Student: What are we starting from?

The target, a toxin from Bacteroidota: MAKIVFTNKAKQDLQQIWNYTYDTWSEKQADKYFEDIIARCNNLEYNFERGKDYSKLIPNLKGVKCNRHIIFYRILAQQVIEIARILHEEMDIENHLIN

The binder, a nanobody: EVQLVESGGGLVQPGGSLRLSCAASGRTSLIQAMAWFRQAPGQEREFVAGINLKDGSTLYADSVRGRFTNSRDNSKNTLYLQMNSLRAEDTAVYYCAADLYAVTGGIFEEEDFDYWGQGTLVTVSS

The two are predicted to dock like this:
């Protein structure tokens, strides 16, 4: 089983997603979407090798989709998966990953 | 936001028992894991016991296994630590911590927790 860890940037991305969802729809929807993203991240414990390859942008980077967002992660060790960023699919992904 | 408040600390004799409580408020439905840490004077904060709220699994530090038990009352958003057979080396400030993200692989590290209480003092002395 792999340990899932979040970078500070990924935590900030999640908070921003929660805030946007709260402002646009509701607290209930914001909580639900936050939980959905967290559940998807935790699912990587079992299937982290199946993500889309983004290594051309950043070495060892992979991604999986959750609704309208892409969860970007790296495999740091056989048992450690680092959630690097969580970005909206319509964003300029290359620009946001570098910055 | 999540806010945590510990209680139940005090003075107890070796071999005695105490029950610590951690009351959580705020966005408690988003909590994925909760844990107890402790810090003795002049020591680093160390893991004591944790619970994964997704599956109810628990993990204990070797030094407390068999003596301490985590439990939770979901209706009151409260984590409990039942401490039995207390020893002098259990003397410390006990902190409750919560994580909204993930605690997988059966490892609870201090750096994984973003929300902390202010602590409750447990003194084990004759």

Tutor: Structures and outcomes here are all computed, not measured. Numbering runs sequentially along each chain, without an antibody scheme.

The binder's CDR1 lies against target helices, with Arg27 on Trp18, Leu30 on Asp31, Phe34 and Glu35, and Gln32 on Ile38. In CDR3, Leu100 meets target Phe34, Tyr101 sits among Phe6, Lys11, Leu14 and Ile38, and Ala102 and Thr104 reach the strand around Ile4. Binder Glu109 and Asp112 form salt bridges with Lys3, and Asp114 with Lys11. This design is our first reference.

Student: Would Y101F lose grip on the target?

Tutor: Yes, its predicted grip loosens. Tyr101 nestles against target Phe6, Lys11, Leu14 and Ile38, whereas the phenylalanine variant cannot be placed reliably. Only a hydroxyl is removed, so that group may matter.

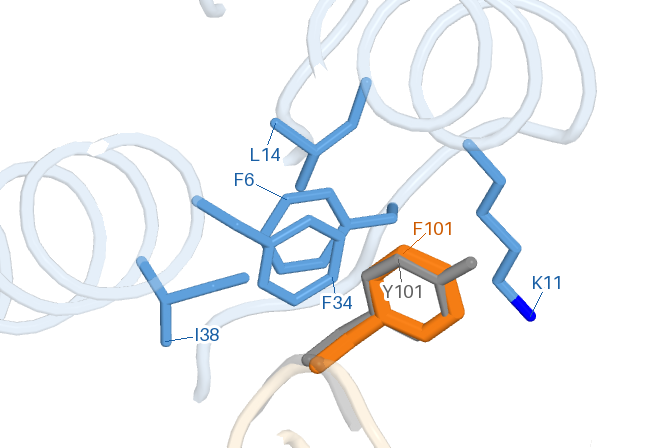
Y101F beside target Phe6, Lys11, Leu14, Phe34 and Ile38, with the old side chain gray, the new orange and the target blue. These views use one predicted model apiece and draw its polar contacts as dashes; the text follows the consensus of the predictions, so the two can differ.

Student: Would binding be better or worse after R27K/Q32S/L100V?

Tutor: Worse, the model suggests. The original residues touch target Trp18, Ile38 and Phe34 respectively. The variant's position is uncertain, and no single change can be blamed.

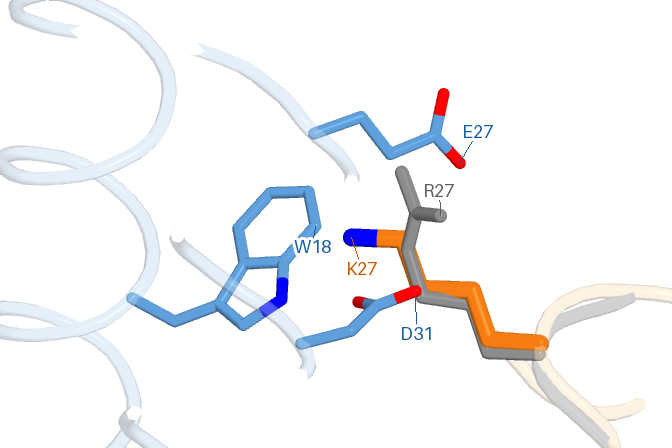
R27K, laid onto the earlier pose, near target Trp18, Glu27 and Asp31.

Student: Is D114P worth ordering?

Tutor: Predicted binding drops. Binder Asp114 pairs with target Lys11, and the variant finds no dependable pose. Proline removes the charge and constrains the backbone, and either could hurt.

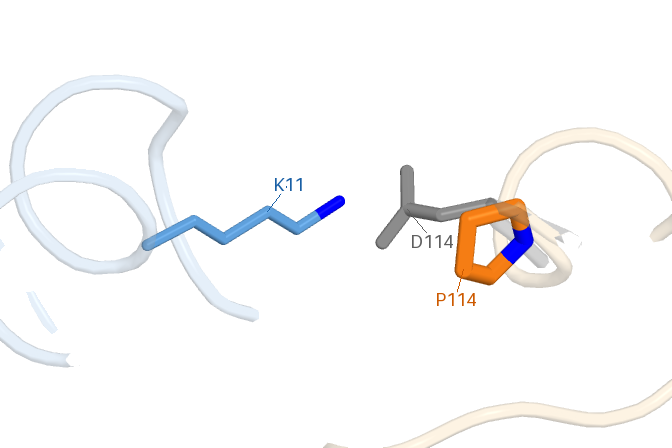
D114P near target Lys11.

Student: Would I107Y loosen the grip?

Tutor: No, the computed grip stays about the same. Either residue at this CDR3 position only grazes target Lys3, so the reference stands.

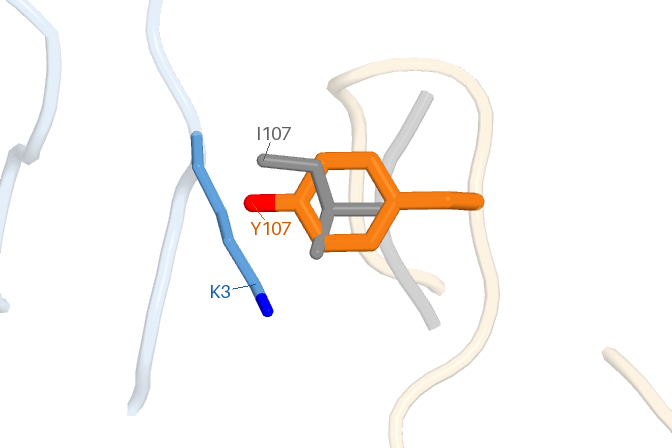
I107Y near target Lys3.

Student: Better or worse after L30F?

Tutor: Worse, by prediction. Binder Leu30 fits against target Asp31, Phe34 and Glu35. With phenylalanine the placement becomes doubtful, perhaps because a rigid ring is too bulky there.

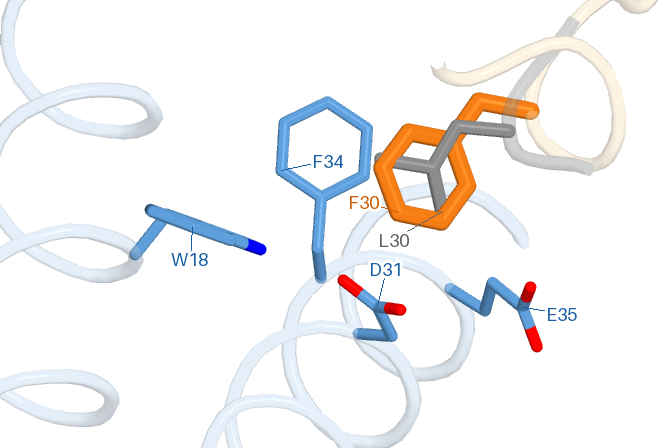
L30F near target Trp18, Asp31, Phe34 and Glu35.

Student: Should I order A33S/L100V/I107Y over the reference?

Tutor: Binding is expected to drop. Beforehand, binder Ala33 has no steady contact, Leu100 touches target Phe34 and Ile107 skims Lys3. Afterwards there is no trustworthy pose to explain the loss.

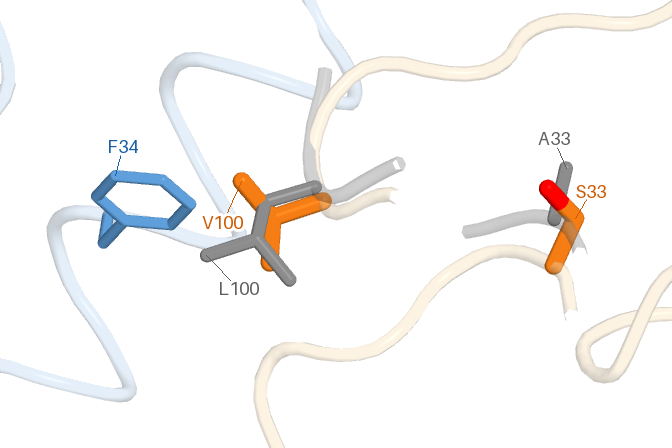
L100V and A33S, with target Phe34.

Student: Would A102L lose grip?

Tutor: Yes, the modelled grip loosens. Binder Ala102 lies against target Ile4 and Phe6, and the leucine variant has no settled placement. Space is probably tight.

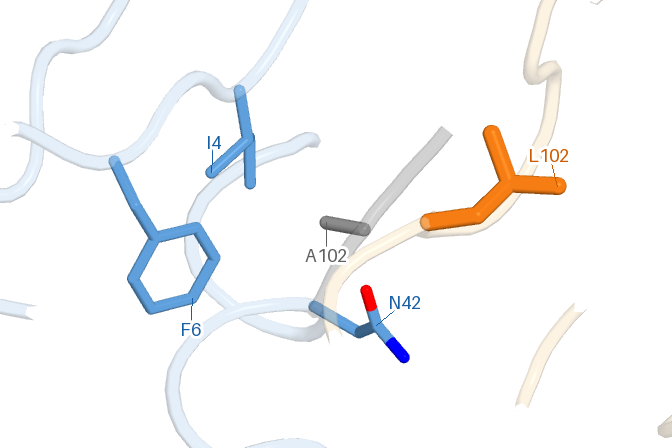
A102L near target Ile4, Phe6 and Asn42.

Student: Better or worse after R27K/Q32S/D99T?

Tutor: Far better in the prediction, so this becomes the reference. Binder Lys27 keeps arginine's contact with target Trp18 and adds salt bridges to Glu27 and Asp31. Ser32 gives up the Ile38 contact, and position 99 has no steady partner before or after.

Elsewhere, binder Ser29 gains a hydrogen bond to Asp31 and Lys54 in CDR2 a salt bridge to Glu35, while Ala102 leaves Phe6. Better pairing with the acidic helix plausibly helps, but the three changes share the credit.

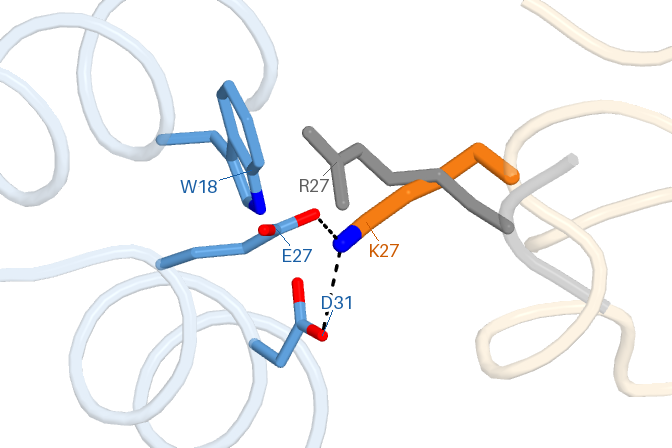
R27K near target Trp18, Glu27 and Asp31.

Student: Would Y101D be a better order than this reference?

Tutor: Predicted binding falls steeply, and the pose becomes unreliable. Aspartate replaces the ring lying against target Phe6, Lys11, Leu14 and Ile38, and a short, charged group probably suits that largely greasy patch poorly.

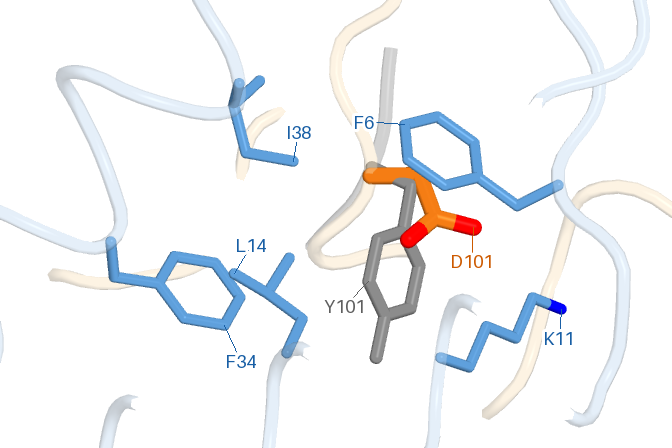
Y101D, laid onto the earlier pose, near target Phe6, Lys11, Leu14, Phe34 and Ile38.

Student: Would A33S alone lose grip?

Tutor: No, its predicted grip tightens, and it is carried forward. Neither residue at this CDR1 position holds a target contact, but binder Thr104 gains a backbone hydrogen bond to Lys3. The effect seems indirect, perhaps through loop shape.

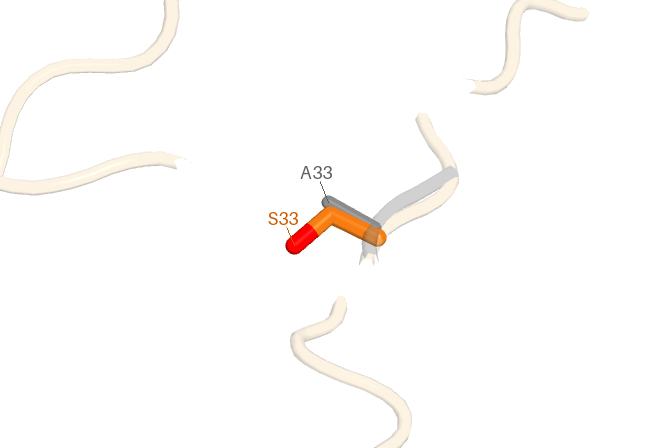
A33S, with no target residue close enough to draw.

Student: Better or worse after E109P?

Tutor: Far worse, as modelled. Binder Glu109 by now only brushes target Lys3, as does proline. The losses lie elsewhere: Lys27's bridge to target Asp31, Lys54's to Glu35, and Thr104's bond to Lys3. Proline may distort CDR3 and shift the whole binder.

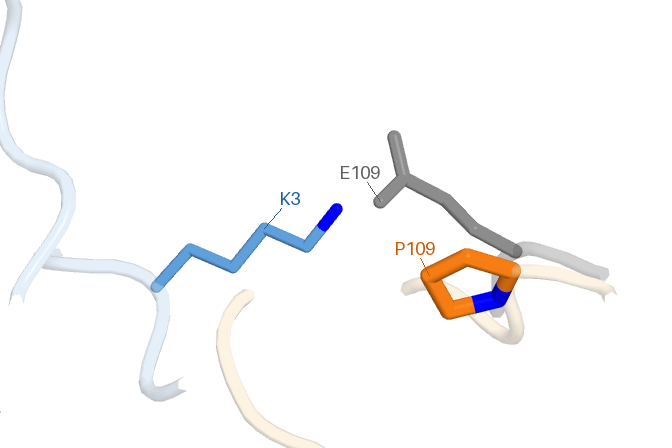
E109P near target Lys3.

Student: Is T104Y one to order?

Tutor: Expected binding drops. Binder Thr104 hydrogen-bonds with target Lys3 and Ile4 and fits against Ile4, Asn42 and Glu45. Tyrosine keeps only the Asn42 contact, suggesting it is too large. Binder Glu109 regains its Lys3 bridge, but Lys27 loses Trp18, Ser29 loses Asp31 and Tyr101 loses Ile38.

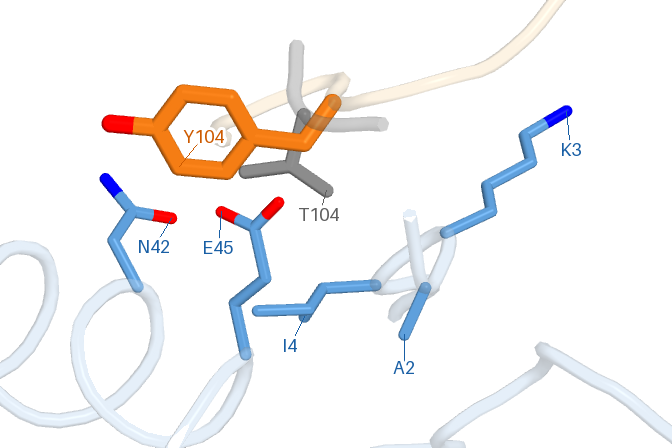
T104Y near target Ala2, Lys3, Ile4, Asn42 and Glu45.

Student: Would L30T/K54R/D114E lose grip?

Tutor: Yes, the predicted grip loosens greatly. Binder Thr30 keeps target Asp31 and Phe34 but loses Glu35. Arg54 and Glu114 retain their charges yet lose the bridges to Glu35 and Lys11. Both Lys27 bridges go too, and Thr104 trades its Lys3 bond for one to Ala2. Geometry seems to matter alongside charge, though no change is isolated.

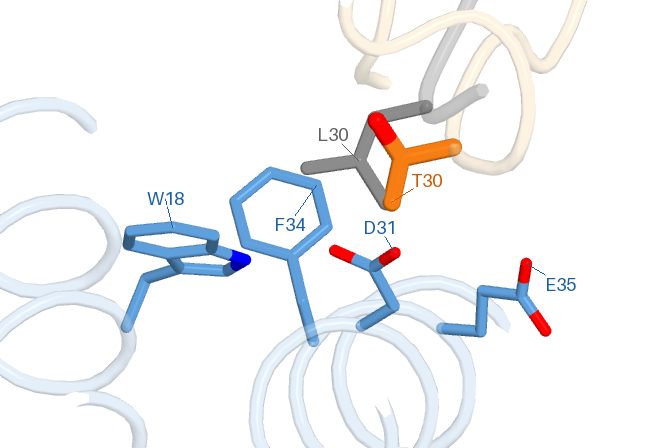
L30T near target Trp18, Asp31, Phe34 and Glu35.

Student: Better or worse after A102S?

Tutor: Neither; the prediction is similar, and the reference stays. Binder Ala102 now just skirts target Ile38 and Asn42. Serine adds a hydrogen bond to Asn42, which may only repay the cost of shedding water.

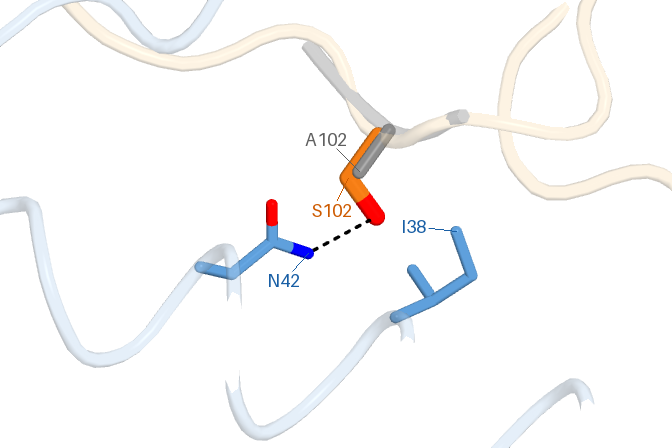
A102S near target Ile38 and Asn42.

Student: What about ordering I107Y on the current reference?

Tutor: Predicted binding improves, and the change is kept. Isoleucine here already makes a backbone hydrogen bond to target Lys3; tyrosine preserves it and also rests against that lysine. Binder Glu109 closes onto Lys3, and Thr104 bonds to Ala2's backbone. The same change was neutral earlier, so the ring probably needs a suitably positioned loop.

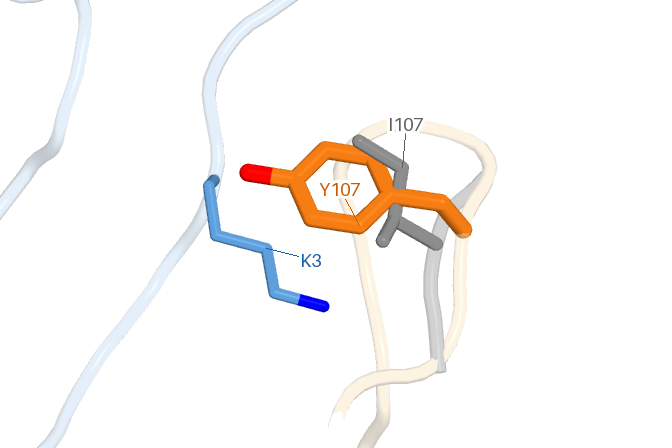
I107Y near target Lys3.

Student: Would A102S/T104R/D112Q lose grip?

Tutor: Yes, the computed grip loosens sharply. Binder Ser102 bonds to target Asn42 and Arg104 bridges to Glu45, but threonine's bonds to Ala2, Lys3 and Ile4 vanish. Gln112 loses the Lys3 bridge and only grazes Val5 and Lys11. Binder Gly105 also releases Glu45, while Tyr107 loses its bond to Lys3 and Glu109 its contact there. A102S was neutral alone, so suspicion falls on the other two.

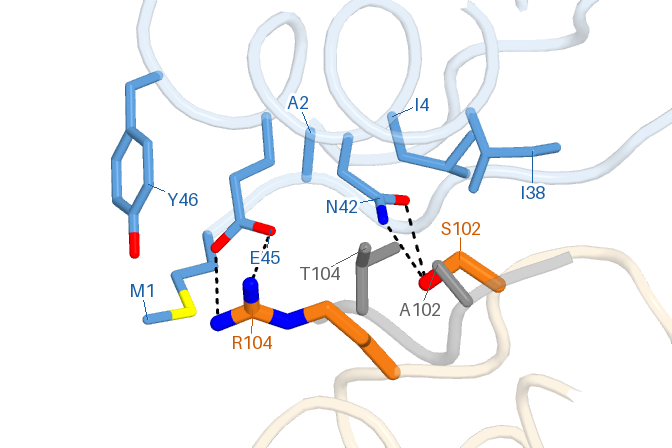
T104R and A102S near target Met1, Ala2, Ile4, Ile38, Asn42, Glu45 and Tyr46.

Student: Better or worse after L100V alone?

Tutor: Neither; binding is expected to be similar, so leucine stays. Both hydrophobic side chains reach target Phe34. Valine's presence in two earlier losing combinations therefore doesn't establish that it caused those losses.

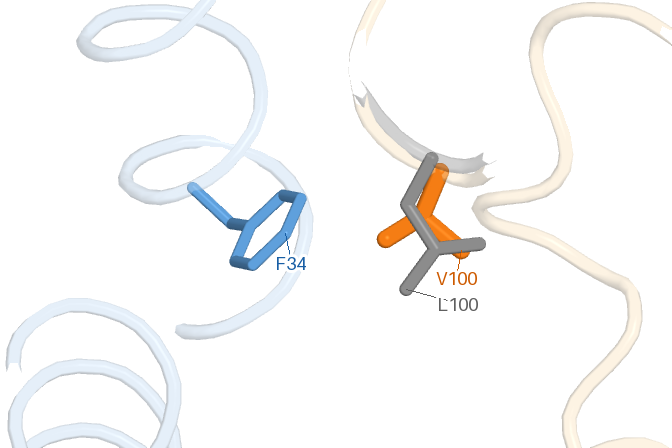
L100V near target Phe34.

Student: Should I order A102G?

Tutor: Predicted binding improves, making this the reference. Alanine lightly touches target Ile38 and Asn42, and glycine only Asn42. Neighbouring Tyr101 gains a backbone hydrogen bond to Asn42, although Thr104 loses its bond to Ala2. Removing the methyl may let the loop settle closer, consistent with serine being tolerated and leucine doing worse.

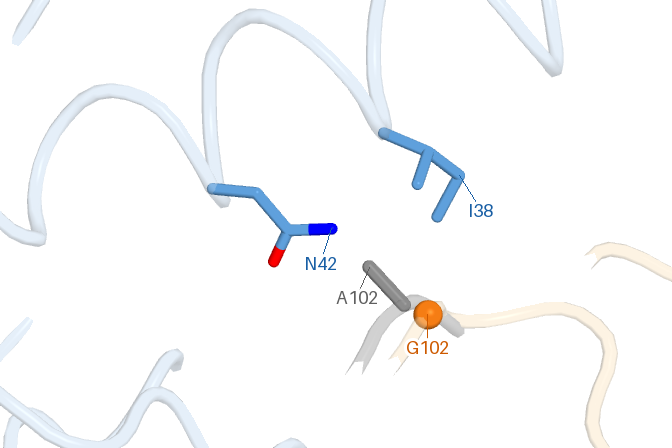
A102G near target Ile38 and Asn42.

Student: Which design is best overall?

Tutor: The one carrying R27K/Q32S/A33S/D99T/A102G/I107Y, with a confidently modelled interface and far better predicted binding than the start.

Its sequence is: EVQLVESGGGLVQPGGSLRLSCAASGKTSLISSMAWFRQAPGQEREFVAGINLKDGSTLYADSVRGRFTNSRDNSKNTLYLQMNSLRAEDTAVYYCAATLYGVTGGYFEEEDFDYWGQGTLVTVSS

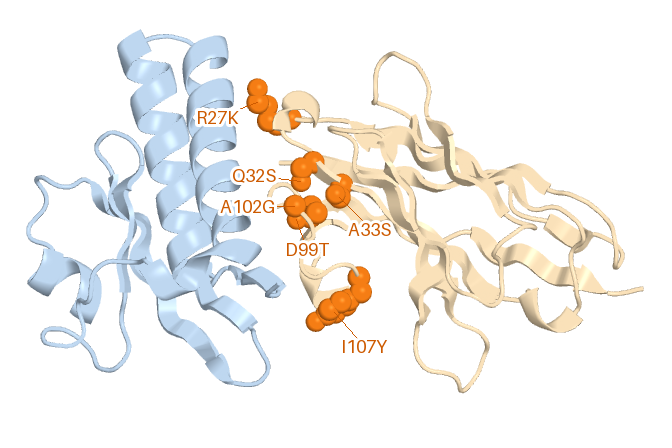
The final complex, with the target pale blue, the binder pale orange and side chains that differ from the start as orange spheres.

Student: So what does this target want from a binder?

Tutor: The predictions favor a hydrophobic centre ringed by well-placed charges. At the centre, binder Tyr101 covers target Phe6, Lys11, Leu14 and Ile38, while Leu30 and either leucine or valine at 100 meet Phe34. Around it, binder Lys27 and Lys54 pair with the acidic Glu27, Asp31 and Glu35, Ser29 bonds to Asp31, and Asp112 and Asp114 pair with Lys3 and Lys11.

They also favor a CDR3 close enough for backbone hydrogen bonds, with glycine at 102, compact threonine at 104 and, in this setting, tyrosine at 107 against target Lys3. Serine at 33 appears to help indirectly. They disfavor bulky replacements at 30, 102 and 104, proline at 109 or 114, and exchanging Tyr101 for aspartate or even phenylalanine.